Design review of a minibinder against CcmA

The target was the cell shape determination protein CcmA from a Gammaproteobacteria bacterium, possibly a single domain of it.

Target sequence: MIGRGKKTRTARVDTVIGKTTSITGDLNFDGSLHVEGTIVGNVKSSSDENSTLVLDEDGMIEGEIDVANIIINGTVLGNIHSRGHAELMAKARIKGTVYYNLIEMAVGSEVNGNLVHSQEEQLGSVEYLDTGSNSETKS

Starting 67-residue minibinder: SRFILRGPSPEMSPEEYMEKFKEFMEEASLKMLETIRNNFENLTQHLSPEQREELMKYLEEVIARKQ

Structure prediction before any mutation:
Amino acid sequence: MIGRGKKTRTARVDTVIGKTTSITGDLNFDGSLHVEGTIVGNVKSSSDENSTLVLDEDGMIEGEIDVANIIINGTVLGNIHSRGHAELMAKARIKGTVYYNLIEMAVGSEVNGNLVHSQEEQLGSVEYLDTGSNSETKS
Amino acid sequence: SRFILRGPSPEMSPEEYMEKFKEFMEEASLKMLETIRNNFENLTQHLSPEQREELMKYLEEVIARKQ
Repeated sequence: MIGRGKKTRTARVDTVIGKTTSITGDLNFDGSLHVEGTIVGNVKSSSDENSTLVLDEDGMIEGEIDVANIIINGTVLGNIHSRGHAELMAKARIKGTVYYNLIEMAVGSEVNGNLVHSQEEQLGSVEYLDTGSNSETKS
Repeated sequence: SRFILRGPSPEMSPEEYMEKFKEFMEEASLKMLETIRNNFENLTQHLSPEQREELMKYLEEVIARKQ
């Protein structure tokens, strides 16, 4: 039989910050970062569109987050820049501004601050009136 | 329940977006409703002026019902 995967290290989760861990300072990561503890500092991923931050219910981040994809179920004190997909789960508590491209918010989530849509979308759908400068109408 | 916000895109019709938004509003906390009101233009920039007016009236009604 195959109890494979148990003893082999698979790269399914690249980094875990456990509940009893506290980090002061900036964190740069690639791939998938799961935070169950506390970070006081900025959290940034490479510009990889697949990088993901998962903040667990007990986790807290105080600082700036710049990560393509986020799944928040804990506390953030600071601003978030999510170039891909932002998911705020029911226990998410955010104080600051969330800059998003695509956001999904569960009932129960709370944002005390601003929600700002970033214009990082596909080019083919950008035309809803930026062509207003074409109108040249002085009228 | 959830709703999805994204920039101008053909993936969700304005009517579908409004329905999902209203469903979310009915269950959202007052604090989240206040955040939505304060960020209304950012959350509705892909809607027509008439649709935005309708949605704002709905939001105000929900807020009034919860307080």

The site comprised the strands and loops from Tyr100 to His117 of the target. The binder met it with an N-terminal strand and two helices. All structures and effects on binding here were computed, so they are plausible estimates and not measurements. Each step tested a mutation in the parent, meaning the best design up to that point.

Step 1. With G7K, the binder was predicted to bind worse. Gly7, in the binder's strand, had only grazed the target's His117, and the lysine variant could not be placed on the target with confidence. A long, charged side chain may have been hard to accommodate there, though so faint an original contact explained little.

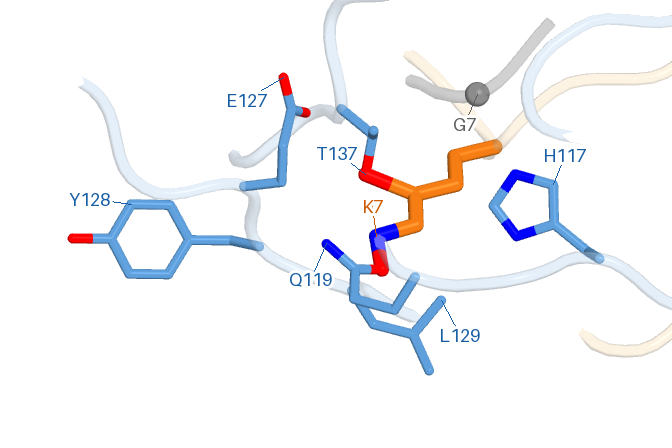
G7K near target His117, with the old side chain in gray, the new one in orange and target residues in blue. Throughout, dashed lines are the polar contacts of just the one model drawn; the text counts only contacts that most of the models share.

Step 2. After F24N, the modelled hold on the target was far looser than the parent's. Phe24, on the binder's first helix, had rested against the target's Met105, Ala106 and Val107. Asparagine gave no reliable pose, presumably because a small polar amide could not replace a broad ring on that nonpolar patch.

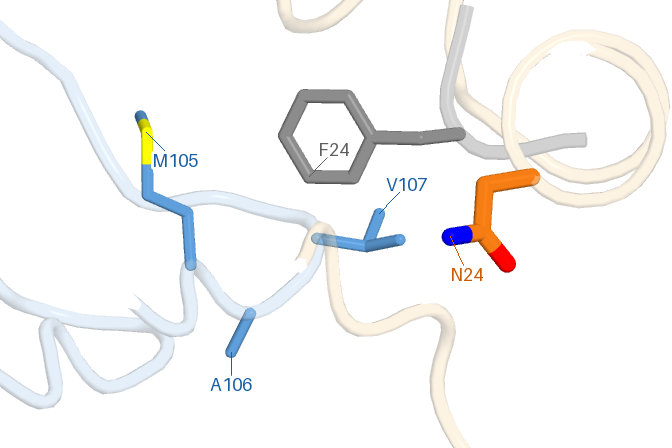
F24N with target Met105, Ala106 and Val107.

Step 3. E27D had essentially no predicted effect on binding, and the parent was retained. Glu27, also on the first helix, lay against the target's Val107, and aspartate did the same. The contact apparently tolerated an acid that was shorter by one methylene.

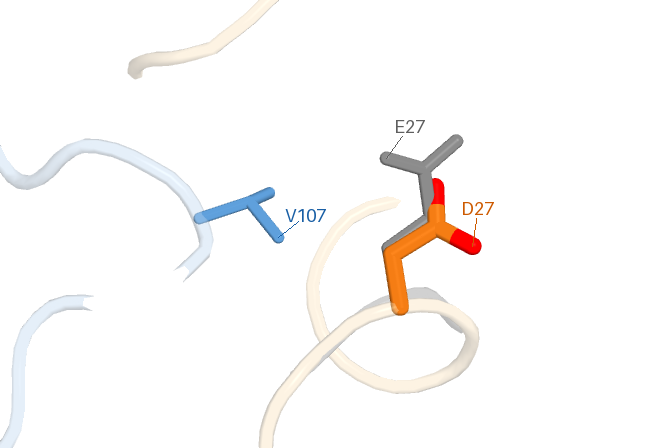
E27D beside target Val107.

Step 4. Given L5K, the model expected greatly diminished binding. Leu5 of the binder's strand had packed against the target's Tyr100 and Ile103 and formed a backbone hydrogen bond with Ile103. With lysine, the binding mode became uncertain. The backbone could in principle still pair, so the likelier problem was a charge among hydrophobic side chains.

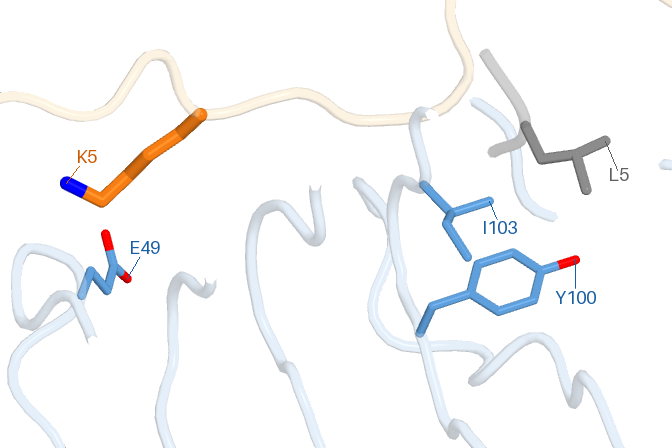
L5K laid onto the parent's pose, with target Glu49, Tyr100 and Ile103.

Step 5. The F24L variant was built from the parent and was computed to be much the weaker binder. Phenylalanine had covered the target's Met105, Ala106 and Val107, whereas leucine yielded no dependable pose. Since leucine is also nonpolar, the patch seemed to need the ring's size or flat shape as well.

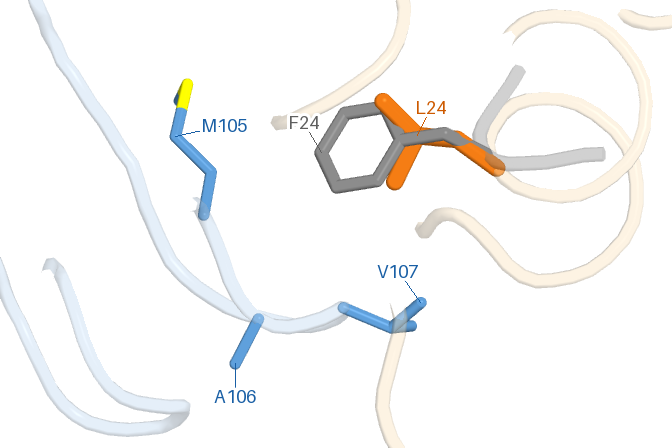
F24L with target Met105, Ala106 and Val107.

Step 6. G7V was classed as strongly affinity-enhancing in the prediction and became the parent. Where glycine had merely brushed His117, valine packed against the target's Tyr100 and Ile103 and made a backbone hydrogen bond to Ile103. That had been Leu5's role: the binder's strand had shifted register by two residues, so that Leu5 now paired with the target's Met105 and Phe3 with its Val107. The binder also gained packing from Ile4 to Ala106 and from Pro8 to Leu102, and a hydrogen bond from Ser29 to Glu110. Valine is β-branched, favors strands and offers a compact nonpolar surface, which probably stabilized the new pairing.

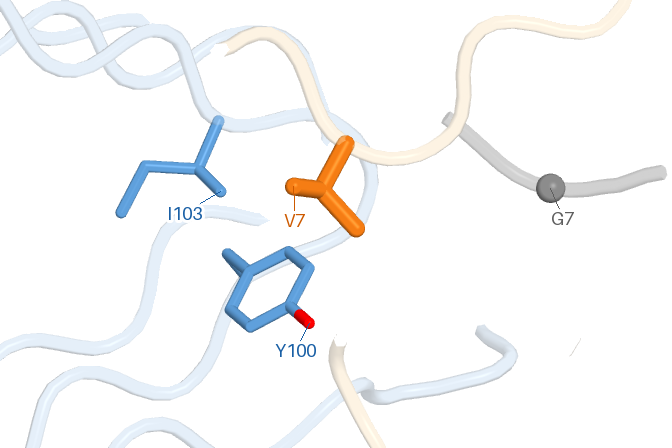
G7V with target Tyr100 and Ile103, the old binder laid onto the new pose.

Step 7. With P8G introduced into this parent, predicted binding was far worse. Pro8, in the loop just after the binder's strand, had leaned on the target's Leu102, and the glycine variant had no trustworthy placement. Glycine removed the nonpolar ring and freed the backbone, either of which could have unsettled the end of the strand.

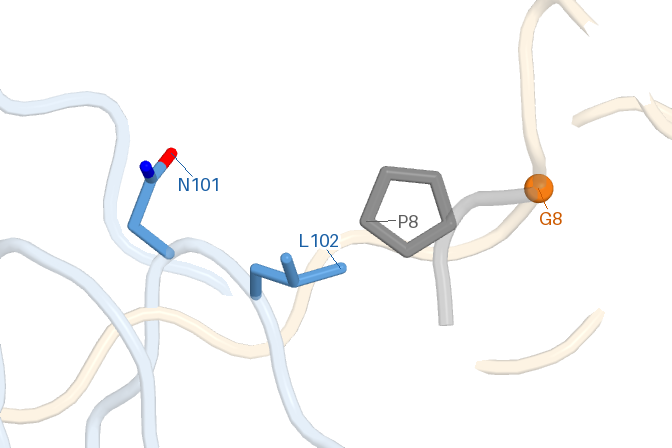
P8G laid onto the parent's pose, with target Asn101 and Leu102.

Step 8. After L5F, the binder was expected to hold the target more loosely than the parent did. Phenylalanine kept Leu5's backbone hydrogen bond to the target's Met105 but lost the packing against it. The binder's Pro8 gained contact with His117 and its Ser29 packed on Glu110, while its Leu43 left Leu115. The ring may have fitted poorly where leucine sat, disturbing the wider interface.

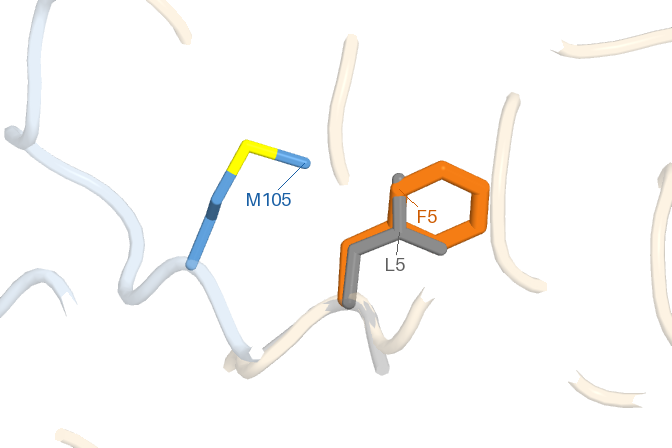
L5F beside target Met105.

Step 9. T35A was strongly unfavorable for predicted binding. Thr35, on the binder's second helix, had packed on the target's Val111 and hydrogen-bonded to its backbone. Alanine did neither and touched Leu115 instead. Although the binder's Met32 picked up Val111, its Val7 lost Tyr100, Ser29 lost the bond to Glu110, and Asn39 came off Asn114. Threonine's hydroxyl and methyl together probably helped to position the helix.

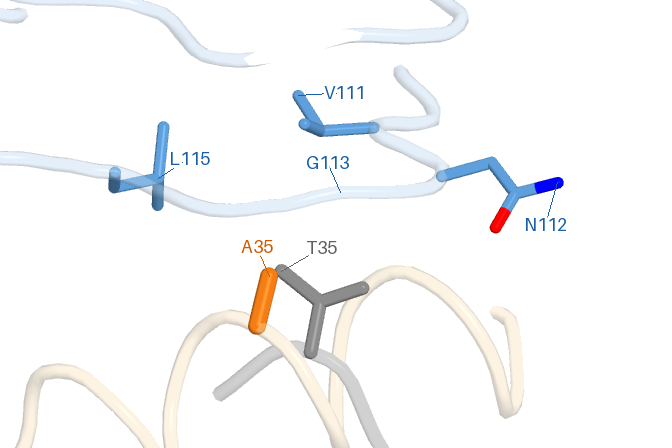
T35A with target Val111, Asn112, Gly113 and Leu115.

Step 10. Given F24L again, now in the parent carrying Val7, the model expected sharply diminished binding. This time a pose was obtained, and leucine scarcely reached the target's Met105, Ala106 and Val107, all of which phenylalanine had packed against. The binder's Phe3 also lost its backbone bond to Val107, and Ile4 its contact with Ala106. The ring therefore seemed to support the neighboring strand pairing too.

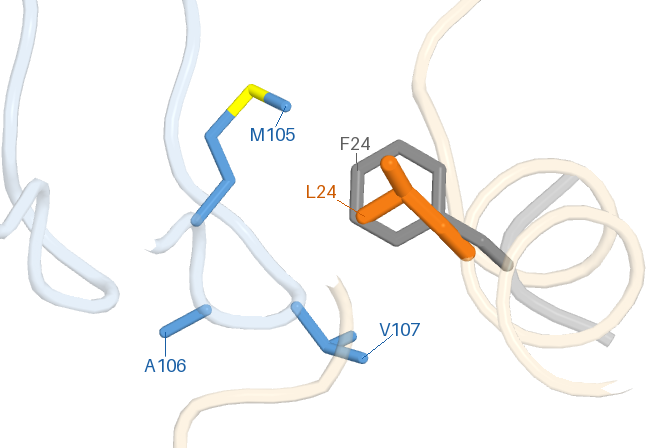
F24L in the Val7 parent, with target Met105, Ala106 and Val107.

Step 11. The F24R variant, made from the same parent, was modelled as a far weaker binder. Phenylalanine's packing on the target's Met105, Ala106 and Val107 gave way to an unresolved binding mode. Arginine is large but flexible and charged. Taken with asparagine and leucine, it suggested that this position needed both bulk and nonpolar character.

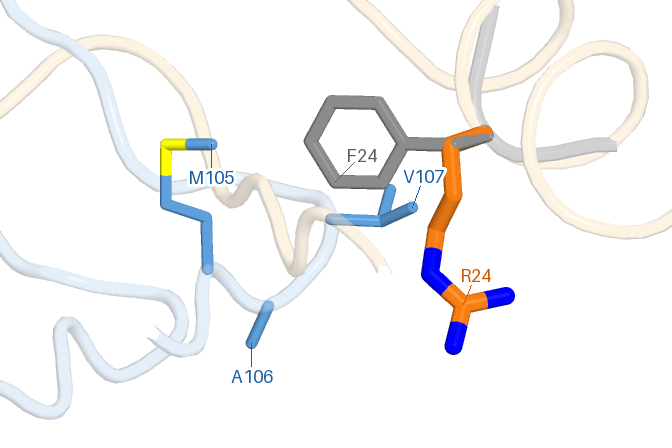
F24R laid onto the parent's pose, with target Met105, Ala106 and Val107.

Step 12. N39M fell in the strongly affinity-reducing class, as predicted by the model. Asn39, on the binder's second helix, had packed against the target's Asn114 and Leu115 and hydrogen-bonded to the Leu115 backbone. The methionine variant could not be docked with confidence. An exposed strand backbone needs polar partners, and methionine presumably could not stand in for the amide.

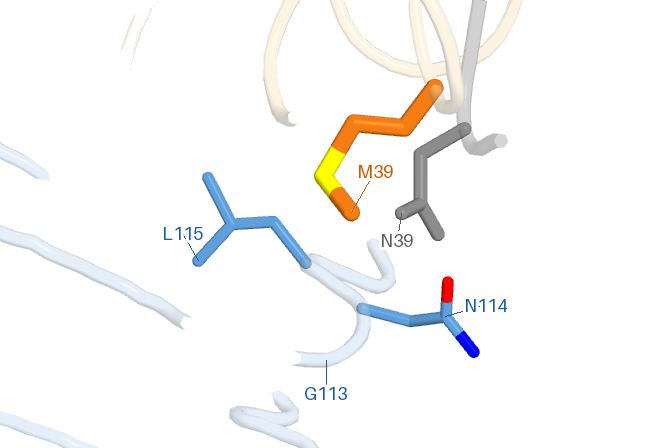
N39M with target Gly113, Asn114 and Leu115.

Step 13. With N42L, the binder was expected to bind far worse. Asn42, one helical turn beyond Asn39, had also hydrogen-bonded to the backbone of the target's Leu115, and no credible pose emerged with leucine. Leucine is close to asparagine in size and shape, which pointed to the missing polar group as the likely cause.

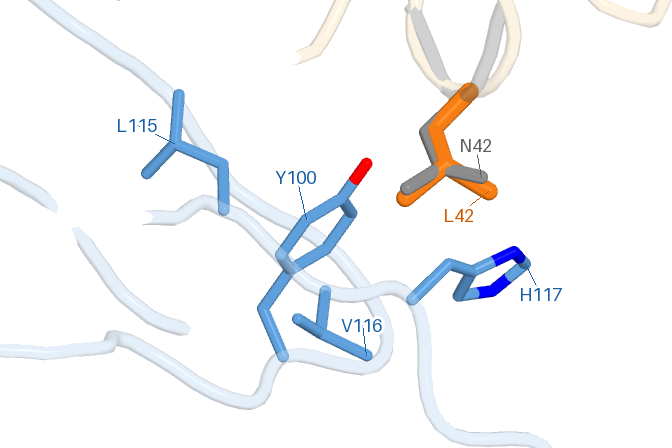
N42L laid onto the parent's pose, with target Tyr100, Leu115, Val116 and His117.

Step 14. After M32Q, the computed grip was much looser than the parent's. Met32, early in the binder's second helix, had packed on the target's Met105. Glutamine instead hydrogen-bonded to the backbone of Ala106, Gly108 and Ser109, and to the Ser109 side chain. Meanwhile the binder's Ser29 lost its bond to Glu110 and Leu43 lost Leu115. The new bonds apparently did not repay the lost packing, perhaps because a buried amide must first give up its bonds to water.

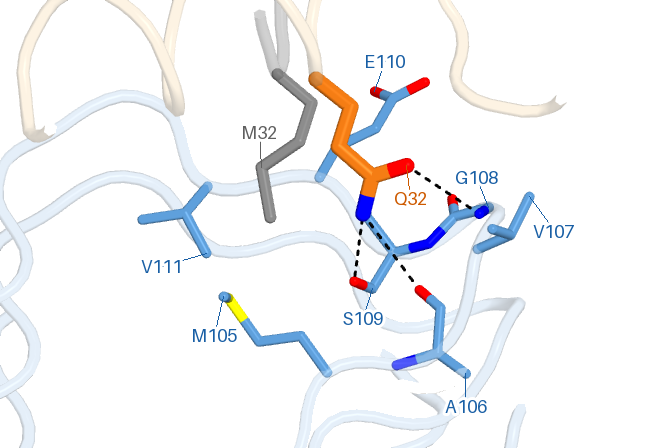
M32Q with the target segment from Met105 to Val111.

Step 15. L5M was judged highly unfavorable for binding in the model. Like phenylalanine, methionine preserved the backbone bond to the target's Met105 while losing Leu5's side-chain packing there. New contacts from the binder's Ser1 to Val107 and Pro8 to His117 did not compensate. Leucine's branched shape seemed to matter, although the contacts did not explain why methionine fared worse than phenylalanine.

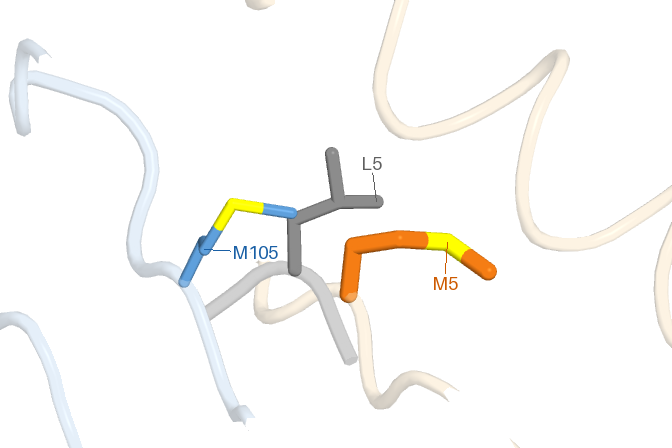
L5M beside target Met105.

Step 16. Given T35H, binding was predicted to be greatly diminished. Threonine had both packed on the target's Val111 and bonded to its backbone, while histidine left the complex without a convincing pose. Histidine can form hydrogen bonds, but its ring was probably too large or wrongly oriented. Together with alanine, it suggested a need for a small hydrogen-bonding side chain.

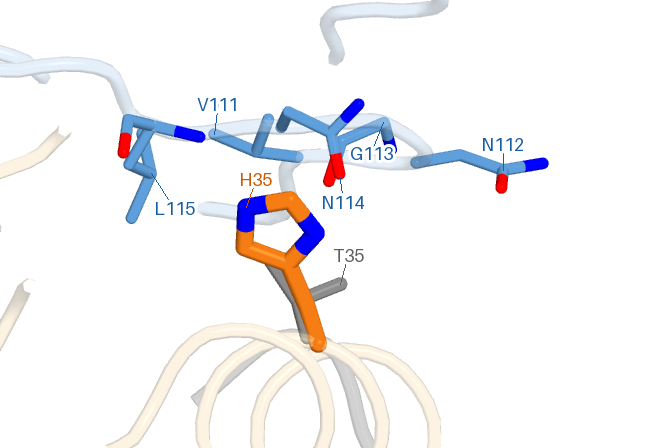
T35H laid onto the parent's pose, with target residues Val111 to Leu115.

Step 17. The L43I variant was built from the parent and was, by prediction, the weaker binder. Leu43 of the binder's second helix had packed against the target's Leu115, which isoleucine hardly touched. The two are isomers, but isoleucine branches nearer the backbone and likely put too little bulk where Leu115 lay.

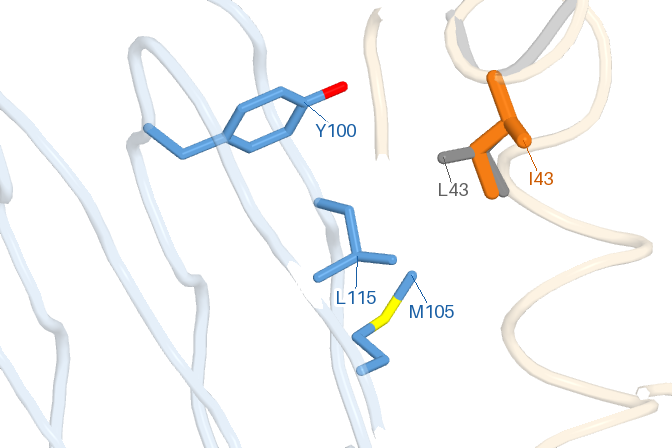
L43I with target Tyr100, Met105 and Leu115.

Step 18. F3P was classed as affinity-enhancing in the prediction and was carried forward. In the loop leading into the binder's strand, proline packed on the target's Val107 and made a backbone hydrogen bond with it, just as phenylalanine had. The contacts thus did not explain the gain. Proline may have stiffened the entry to the strand while leaving its carbonyl free to accept the bond.

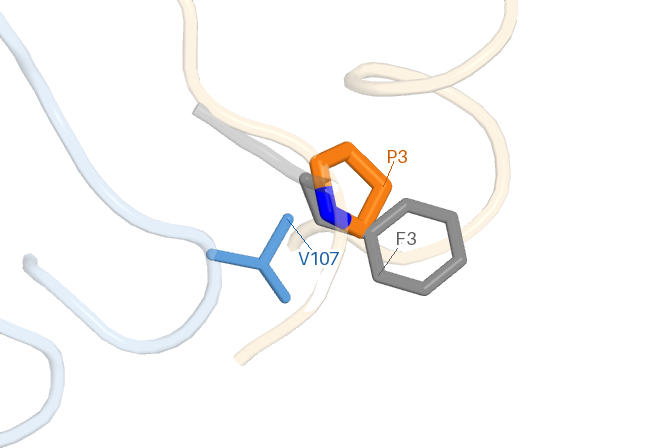
F3P beside target Val107.

The best design overall carried F3P + G7V. It was predicted to bind far better than the starting design, with a confidently modelled interface.

Final sequence: SRPILRVPSPEMSPEEYMEKFKEFMEEASLKMLETIRNNFENLTQHLSPEQREELMKYLEEVIARKQ

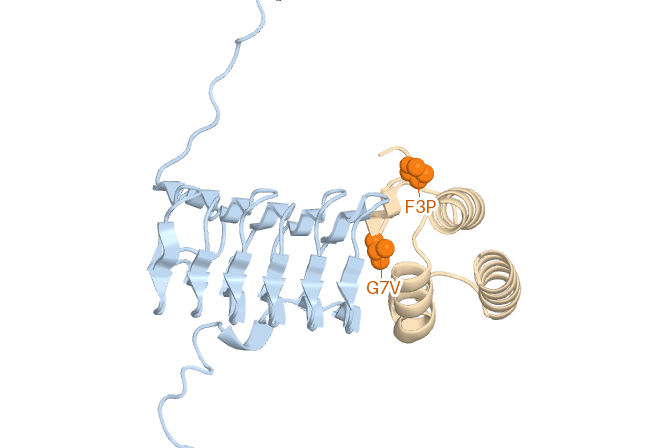
The final complex, with the target in pale blue, the binder in pale orange and the side chains that differ from the start as orange spheres.

Against this target, the predictions favored a binder strand paired with Ile103, Met105 and Val107. That meant a compact valine at binder position 7 against Tyr100 and Ile103, leucine at 5 against Met105, and prolines at 3 and 8 on Val107 and Leu102. The binder's Arg6 also formed a salt bridge with Glu104, though its contribution was untested.

From the binder's helices, the predictions favored nonpolar side chains of the right shape over the target's hydrophobic surface: Phe24 across Met105 to Val107, Met32 on Met105, and Leu43 on Leu115. Along the target's exposed backbone from Val111 to Leu115, they favored small hydrogen-bonding side chains, namely Thr35, Asn39 and Asn42. Binder position 27 accepted either acid.

The changes to avoid, by these predictions, were charged or polar groups at the hydrophobic contacts, nonpolar replacements for the backbone-binding residues, glycine at 8 and a bulky ring at 35. Even conservative hydrophobic swaps at binder positions 5, 24 and 43 weakened modelled binding.